Client: One leucine on a target helix is surrounded by four aromatic rings from my nanobody. The target is a transcription regulator PadR N-terminal domain-containing protein.

Target sequence: MRVTLGVAVVLRIFLDDVAQPRYGYELMQRTGFASGKLYPILARLEASGWLEGEFEAGDPATLGRPQRRWYRLTDHGVASARHELARLHAQLSPSPAPLRPQVGPA

Starting nanobody: EVQLVESGGGLVQPGGSLRLSCAASGFTIRGNRIGWFRQAPGQEREFVAWIIIILGFTYYSDSAKGRFTISRDNAKNTVYLQMNSLKPEDTGVYFCAKDADLSFSPDGFDSWGQGTQVTVSS

Structure prediction before any mutation:
């Protein structure tokens, strides 16, 4: 699976506490990603076998709200995420040439 | 509206220290890469340091490594550059910039502050 910086940001949150399941709302709060950016990332990770997701226990009447879907890294996901974040960290280097910013008037 | 406002520049003697601040508004720094650049008169703008906030990844130019430290305060939506052991060649206008795309492109910085002057002189 291709790990972009956006995917890496999501993976970092899961790796901070592998045992902690995460809800989409929490992930949006912690990343600052809107749902339209976050949920495609979660879907890709789940489809790749890196995340597993499940609805919380209990029915909506007992909970007083809709069931939330939680996510957790699989064992494969943990190993793969650690590998890809280390690889990504190694690839990120400052350019030896001057960066060319967008020329902006004030 | 995306805005970046640098502050903390000034006149300092060689060997001195300054702490620059980059206050961000219109976006959350957490999901972004923020960089510091500088430009001396008659020279091209050069990279100093950047941070990918939520990953905690930091990188420094050769001239900054060991003397400068980039950091953040997510609650204040602010990035800092602590500059120690300042030299006359560190003189210039310091800009902060934001990489909205979170790409690997070195040219990914697309929003810039107005800059703050740092002068290192006897």
């Amino acid at each position: 699976m291709r790990v972009t910086l956006g995917v890496a940001v999501v993976l970092r949150i899961f790796l901070d506490d592998v045992a902690q399941p995460r809800y989409g709302y929490e992930l949006m709060q912690r990343t600052g990603f809107a749902s339209g950016k976050l949920y495609p990332i979660l879907a890709r990770l789940e489809a790749s076998g890196w995340l597993e997701g499940e609805f919380e226990a209990g029915d909506p009447a007992t909970l007083g709200r809709p069931q939330r879907r939680w996510y957790r890294l699989t064992d494969h996901g943990v190993a793969s995420a650690r590998h890809e974040l280390a690889r990504l960290h190694a690839q990120l280097s400052p350019s030896p040439a001057p960066l060319r910013p967008q020329v902006g008037p004030a | 509206e995306v805005q970046l406002v640098e502050s903390g520049g000034g006149l300092v003697q060689p060997g001195g220290s300054l702490r620059l601040s980059c206050a961000a508004s219109g976006f959350t720094i957490r999901g972004n890469r923020i960089g510091w650049f500088r430009q001396a008169p008659g020279q091209e703008r050069e990279f100093v340091a950047w941070i990918i906030i939520i990953l905690g990844f930091t990188y420094y130019s050769d001239s900054a490594k060991g003397r400068f430290t980039i950091s953040r305060d997510n609650a204040k939506n602010t990035v800092y550059l602590q500059m120690n052991s300042l030299k006359p060649e560190d003189t210039g206008v310091y800009f902060c910039a934001k990489d909205a795309d979170l790409s690997f492109s070195p040219d990914g910085f697309d929003s810039w502050g107005q800059g703050t002057q740092v002068t290192v002189s006897s």

Consultant: That is target L92, touched by binder W50, F57, Y59 and F104. Numbering runs sequentially along each chain, without an antibody scheme. Every structure and binding outcome here is computed, not measured.

Client: Binder L55, in CDR2, rests against target A8, V9 and R12. Would L55M lose grip?

Consultant: Yes, its predicted grip loosens, and no reliable pose emerges. Branched leucine may fit this helix face better than flexible methionine.

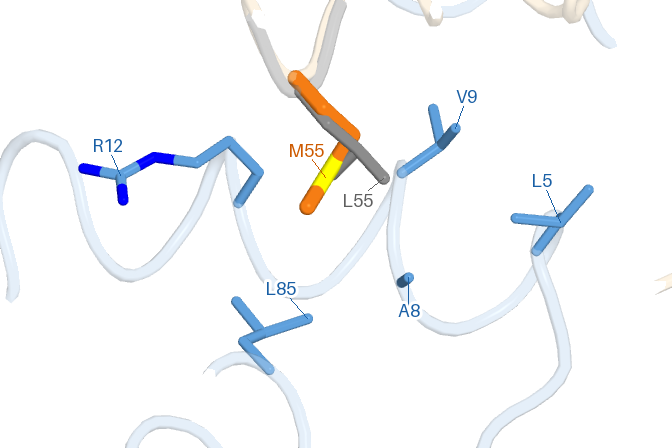
L55M near target A8, V9 and R12, with the old side chain gray, the new one orange and target residues blue. Dashes in these pictures mark polar contacts in a single prediction; the text goes by what most predictions agree on, which may be fewer bonds.

Client: I'm worried about R33V/F57R/D110F. F57 touches target H89 and L92, while the other two lack steady contacts. Should I be?

Consultant: Yes, binding is predicted to worsen, leaving the pose uncertain. A charge replacing the ring beside target L92 could hurt, but the three mutations aren't separated.

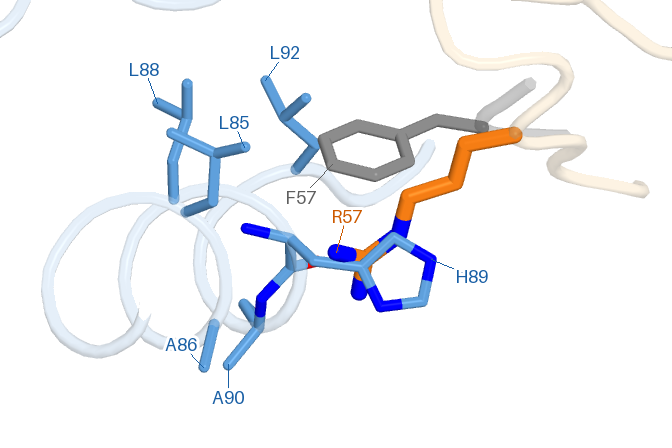
F57R overlaid on the earlier pose, near target L88, H89 and L92.

Client: T58, in CDR2, makes no lasting target contact. Is T58I an upgrade?

Consultant: Yes, a predicted upgrade, and it becomes the incumbent, the design that later mutations build on. I58 makes no lasting contact either, but the pose shifts: binder T28 reaches target G32, and binder I54 trades target I13 for R12. The benefit seems indirect.

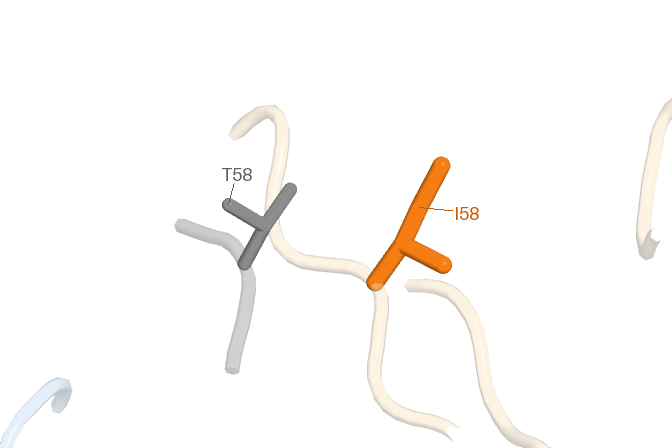
T58I, with no target residue close enough to draw.

Client: W50, in CDR2, lies against target L92. Would W50E lose grip?

Consultant: Yes, the modelled grip loosens sharply, with no convincing pose. A carboxylate is probably a poor replacement for a broad ring covering a leucine.

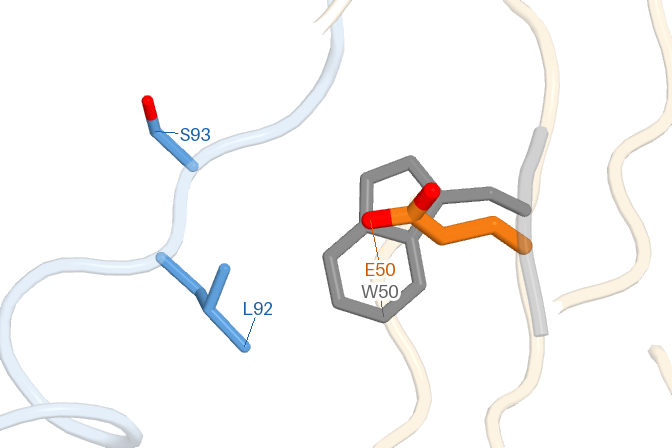
W50E beside target L92 and S93.

Client: F104, in CDR3, touches target L88 and L92. Should I worry that F104L wrecks binding?

Consultant: No, predicted binding stays about the same, so the incumbent remains. In a shifted pose, L104 meets target L5 and L99. Binder L102 gains hydrophobic contacts while CDR1 and Y59 lose some, perhaps cancelling out.

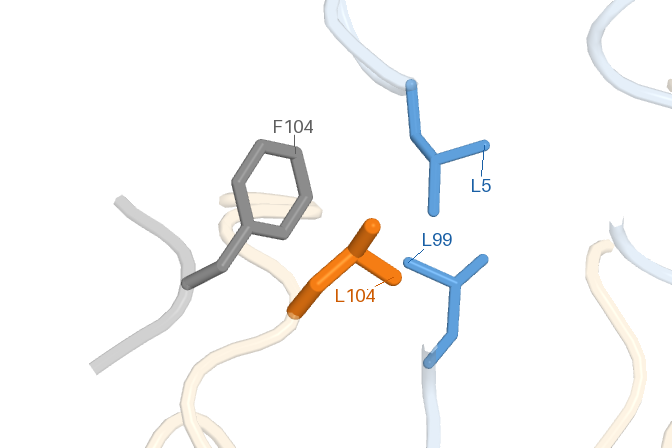
F104L near target L5 and L99, with the old binder overlaid on the new pose.

Client: Is R33I/D101G/L102G an upgrade? R33 grazes target L5 and L92, D101 hydrogen-bonds to target G6's backbone, and L102 has no steady partner.

Consultant: No, a large predicted downgrade, without a dependable pose. D101's bonding group disappears and two glycines may slacken CDR3, though R33I could also contribute.

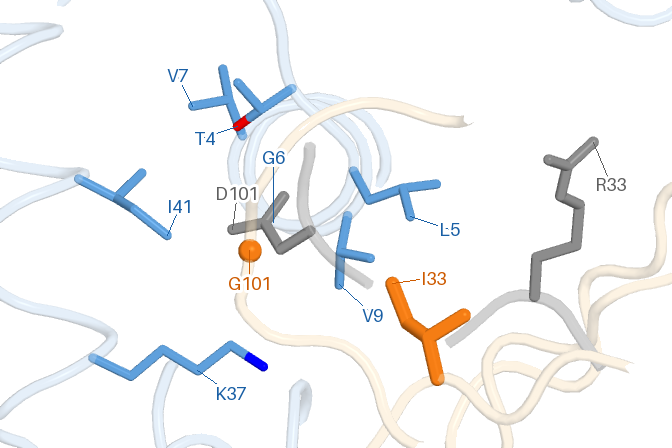
D101G and R33I near target L5, G6 and K37.

Client: F57 now leans on target H89. Would F57S weaken the hold?

Consultant: Yes, the predicted hold is far weaker and the pose unresolved. Both trials putting a polar residue here fare badly, suggesting that the ring's packing matters.

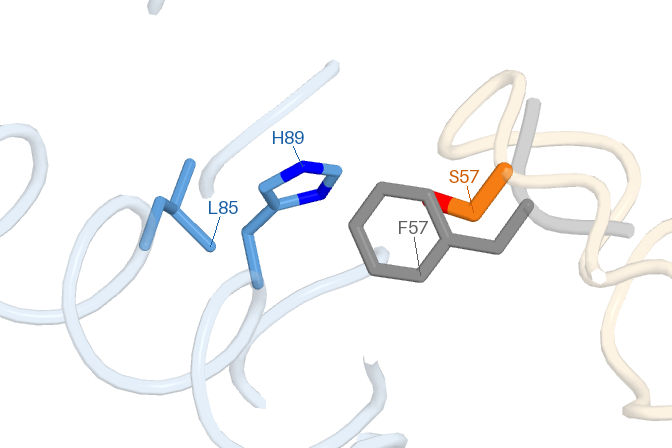
F57S near target L85 and H89.

Client: I52 touches target L5, and Y59 touches target P94. Should I worry about I52V/Y59F?

Consultant: Yes, computed binding worsens. F59 spreads over target H89, L92, S93 and P94, but V52 only brushes target L92, and CDR1 contacts are lost. Valine may be too short, though neither mutation is isolated.

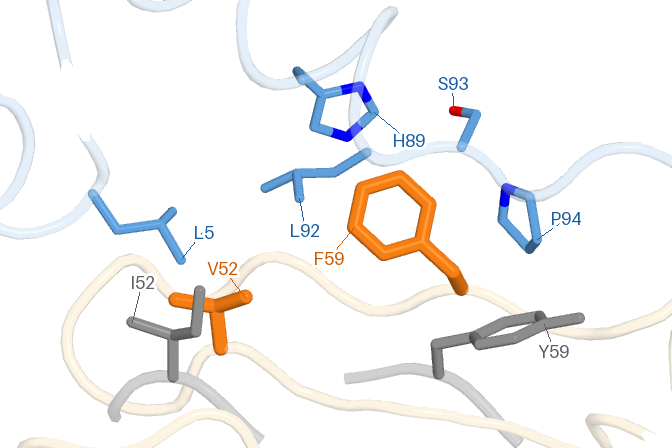
Y59F and I52V near target L5, H89, L92 and P94.

Client: P106, in CDR3, just skims target L99. Is P106L an upgrade?

Consultant: No, a predicted downgrade, with no trustworthy pose. Proline's rigidity may help shape the loop.

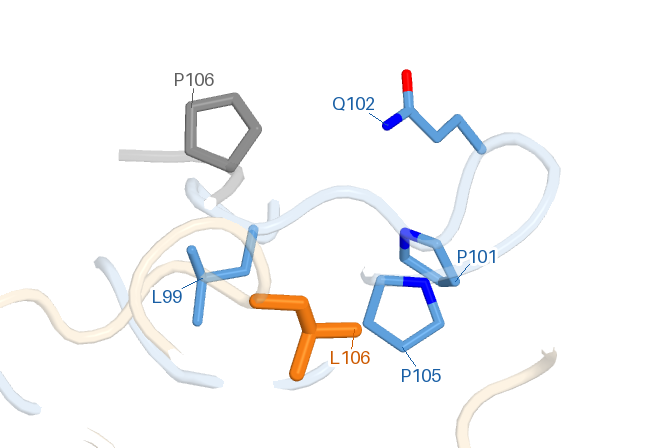
P106L overlaid on the earlier pose, near target L99 and P101.

Client: I54 nestles against target V9, R12 and T31, while L102 has no steady contact. Would I54W/L102Y lose grip?

Consultant: Yes, its grip is expected to loosen, and its placement is uncertain. Tryptophan may overcrowd that patch, although the tyrosine could share the blame.

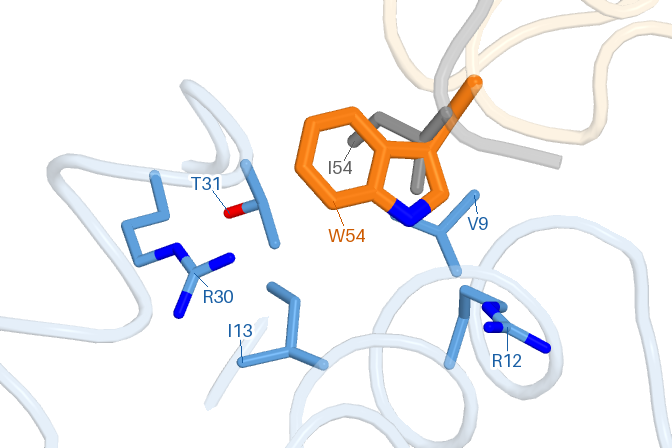
I54W near target V9, R12, I13 and T31.

Client: R33V/S103D worries me. R33 lightly touches target L5 and L92, and S103 has no regular partner. Could it wreck binding?

Consultant: Yes, predicted binding is much worse, with no settled pose. Such sparse contacts don't explain it. All three trials replacing R33 lose ground, but none changes it alone.

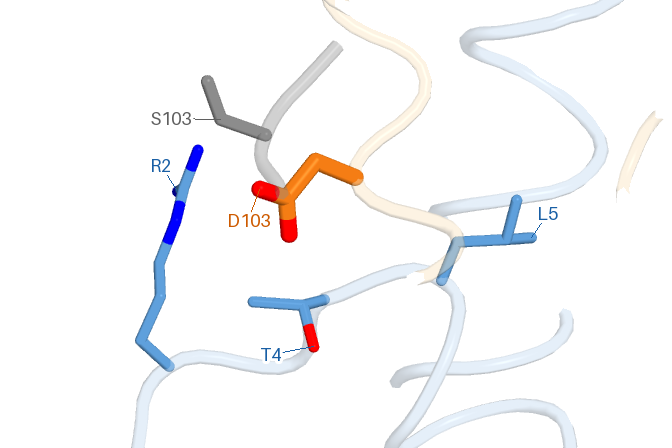
S103D overlaid on the earlier pose, near target R2, T4 and L5.

Client: L102 still has no consistent target contact. Is L102K an upgrade?

Consultant: Yes, a modelled upgrade, and it joins T58I in the incumbent. K102 finds no steady partner either, so contacts offer no explanation. Lysine might simply suit an exposed position.

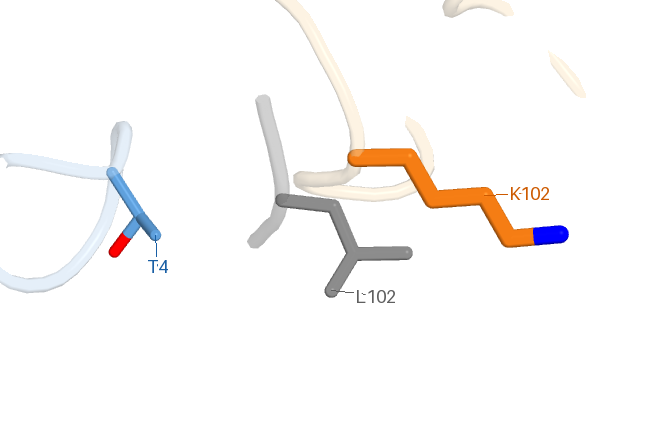
L102K near target T4.

Client: I52 sits against target L5. Would I52F lose grip?

Consultant: Yes, the computed grip loosens. F52 reaches target L5 and L92, but the pose shifts and binder T28, R30 and G31 lose contacts. The larger ring may push CDR1 out of place.

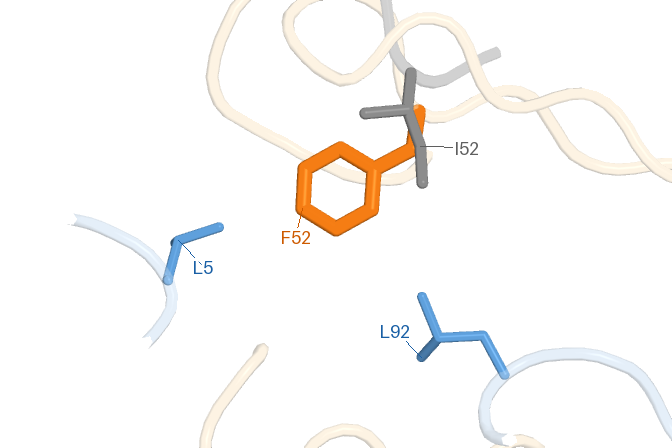
I52F beside target L5 and L92.

Client: Y59 now hydrogen-bonds to target H89's backbone and covers target L92, S93 and P94, while P106 has no stable contact. Should I fear Y59S/P106F?

Consultant: Yes, binding is predicted to suffer. F106 picks up target A97 and P98, but S59 holds nothing steadily. Losing either the aromatic ring or proline's stiffness could explain it.

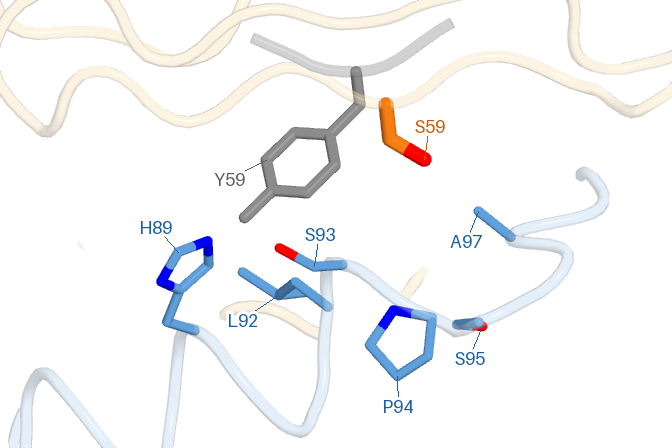
Y59S near target H89, L92, S93 and P94.

Client: Is R30S/Y59H/F104L an upgrade? Binder R30 hydrogen-bonds to the backbone of target Q29 and R30, Y59 has those same contacts around target L92, and F104 touches target T4, L5, L88 and L92.

Consultant: Yes, a predicted upgrade, and all three enter the incumbent. S30 keeps the bond to target R30, and H59 rests on target P94. L104 touches target T4, L5 and L88, its backbone bonding to target Q91. A smaller side chain may let CDR3 settle closer, but F104L alone is about neutral in an earlier background, so no single mutation earns the credit.

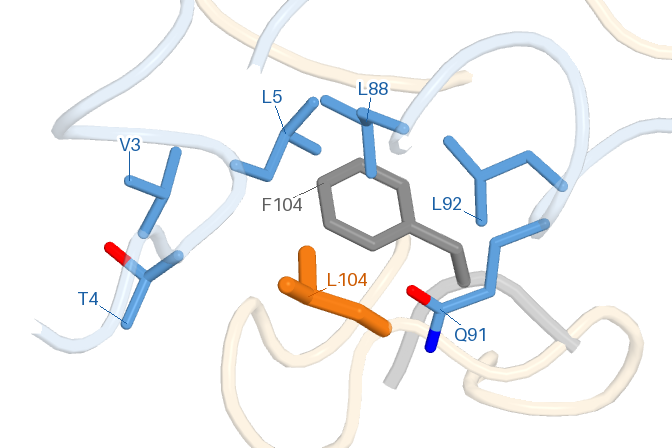
F104L near target T4, L5, L88 and Q91.

Client: D101 now bonds to the backbone of target L5 and G6, touches that L5, and forms a salt bridge with target K37. L104 sits as you describe. Would D101S/L104V lose grip?

Consultant: No, its predicted grip tightens, and both join the incumbent. S101 has no steady contact, V104 fits against target T4, L88, Q91 and L92, and binder F109 gains target P96. Binder G31 and D99 lose contacts. Better packing may outweigh the lost polar bonds, though the mutations' shares are unknown.

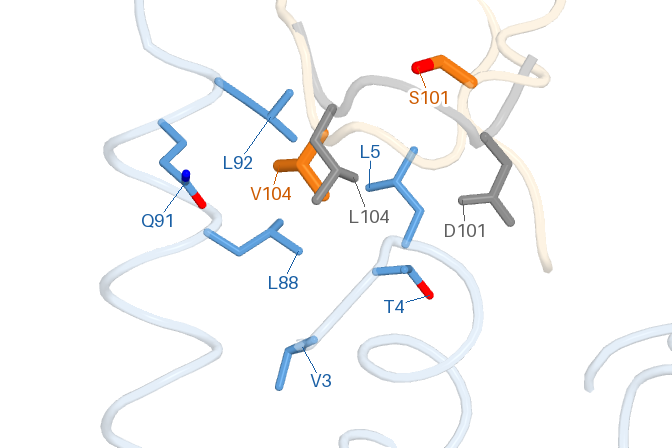
L104V and D101S near target T4, L88, Q91 and L92, with the old binder overlaid on the new pose.

Client: W50 covers target L92 and P96, and L55 meets target A8, V9 and R12. Should I worry about W50M/L55Q?

Consultant: Yes, predicted binding falls steeply, with no credible pose. Shrinking one hydrophobic anchor and making another polar probably undermines packing, consistent with the single mutations at both positions.

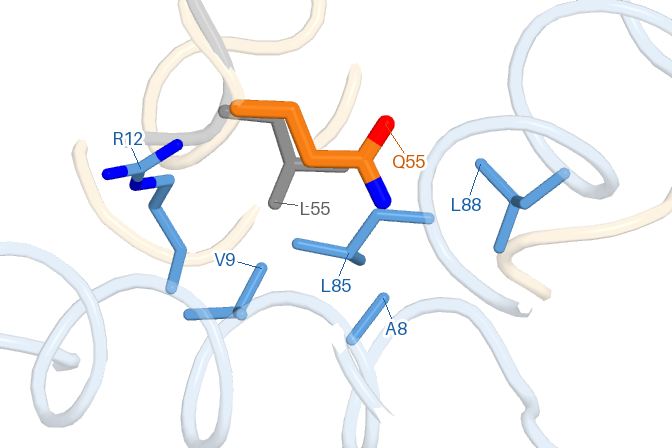
L55Q overlaid on the earlier pose, near target A8, V9 and R12.

Client: Which design comes out best?

Consultant: The incumbent carrying R30S/T58I/Y59H/D101S/L102K/F104V. It has a confidently modelled interface and is predicted to bind far better than the start.

Final sequence: EVQLVESGGGLVQPGGSLRLSCAASGFTISGNRIGWFRQAPGQEREFVAWIIIILGFIHYSDSAKGRFTISRDNAKNTVYLQMNSLKPEDTGVYFCAKDASKSVSPDGFDSWGQGTQVTVSS

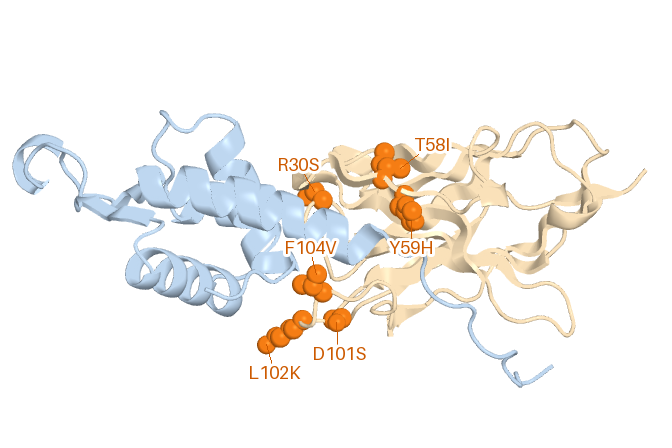
The final complex, with the target pale blue, the binder pale orange and side chains differing from the start as orange spheres.

Client: So what does this target want from a binder?

Consultant: The predictions favor a hydrophobic CDR2 against its helices: tryptophan at 50 on target L92 and P96, isoleucine at 54 and leucine at 55 around target V9 and R12, and phenylalanine at 57 on target L88 and H89. Binder F37, F47 and W112, in the framework, support the target's proline-rich loop at P96 and L99.

In combination, they favor serine at binder 30 and 101, histidine at 59 hydrogen-bonding to target S93 and S95, and a compact valine at 104. Binder I58 and K102 help without steady side-chain contacts, although K102's backbone finally bonds to target R2.

They argue against polar replacements for the CDR2 anchors and extra bulk at 52. Less certainly, they disfavor enlarging binder I54 or replacing R33. Binder P106, which ends up against target P94, is best left as proline.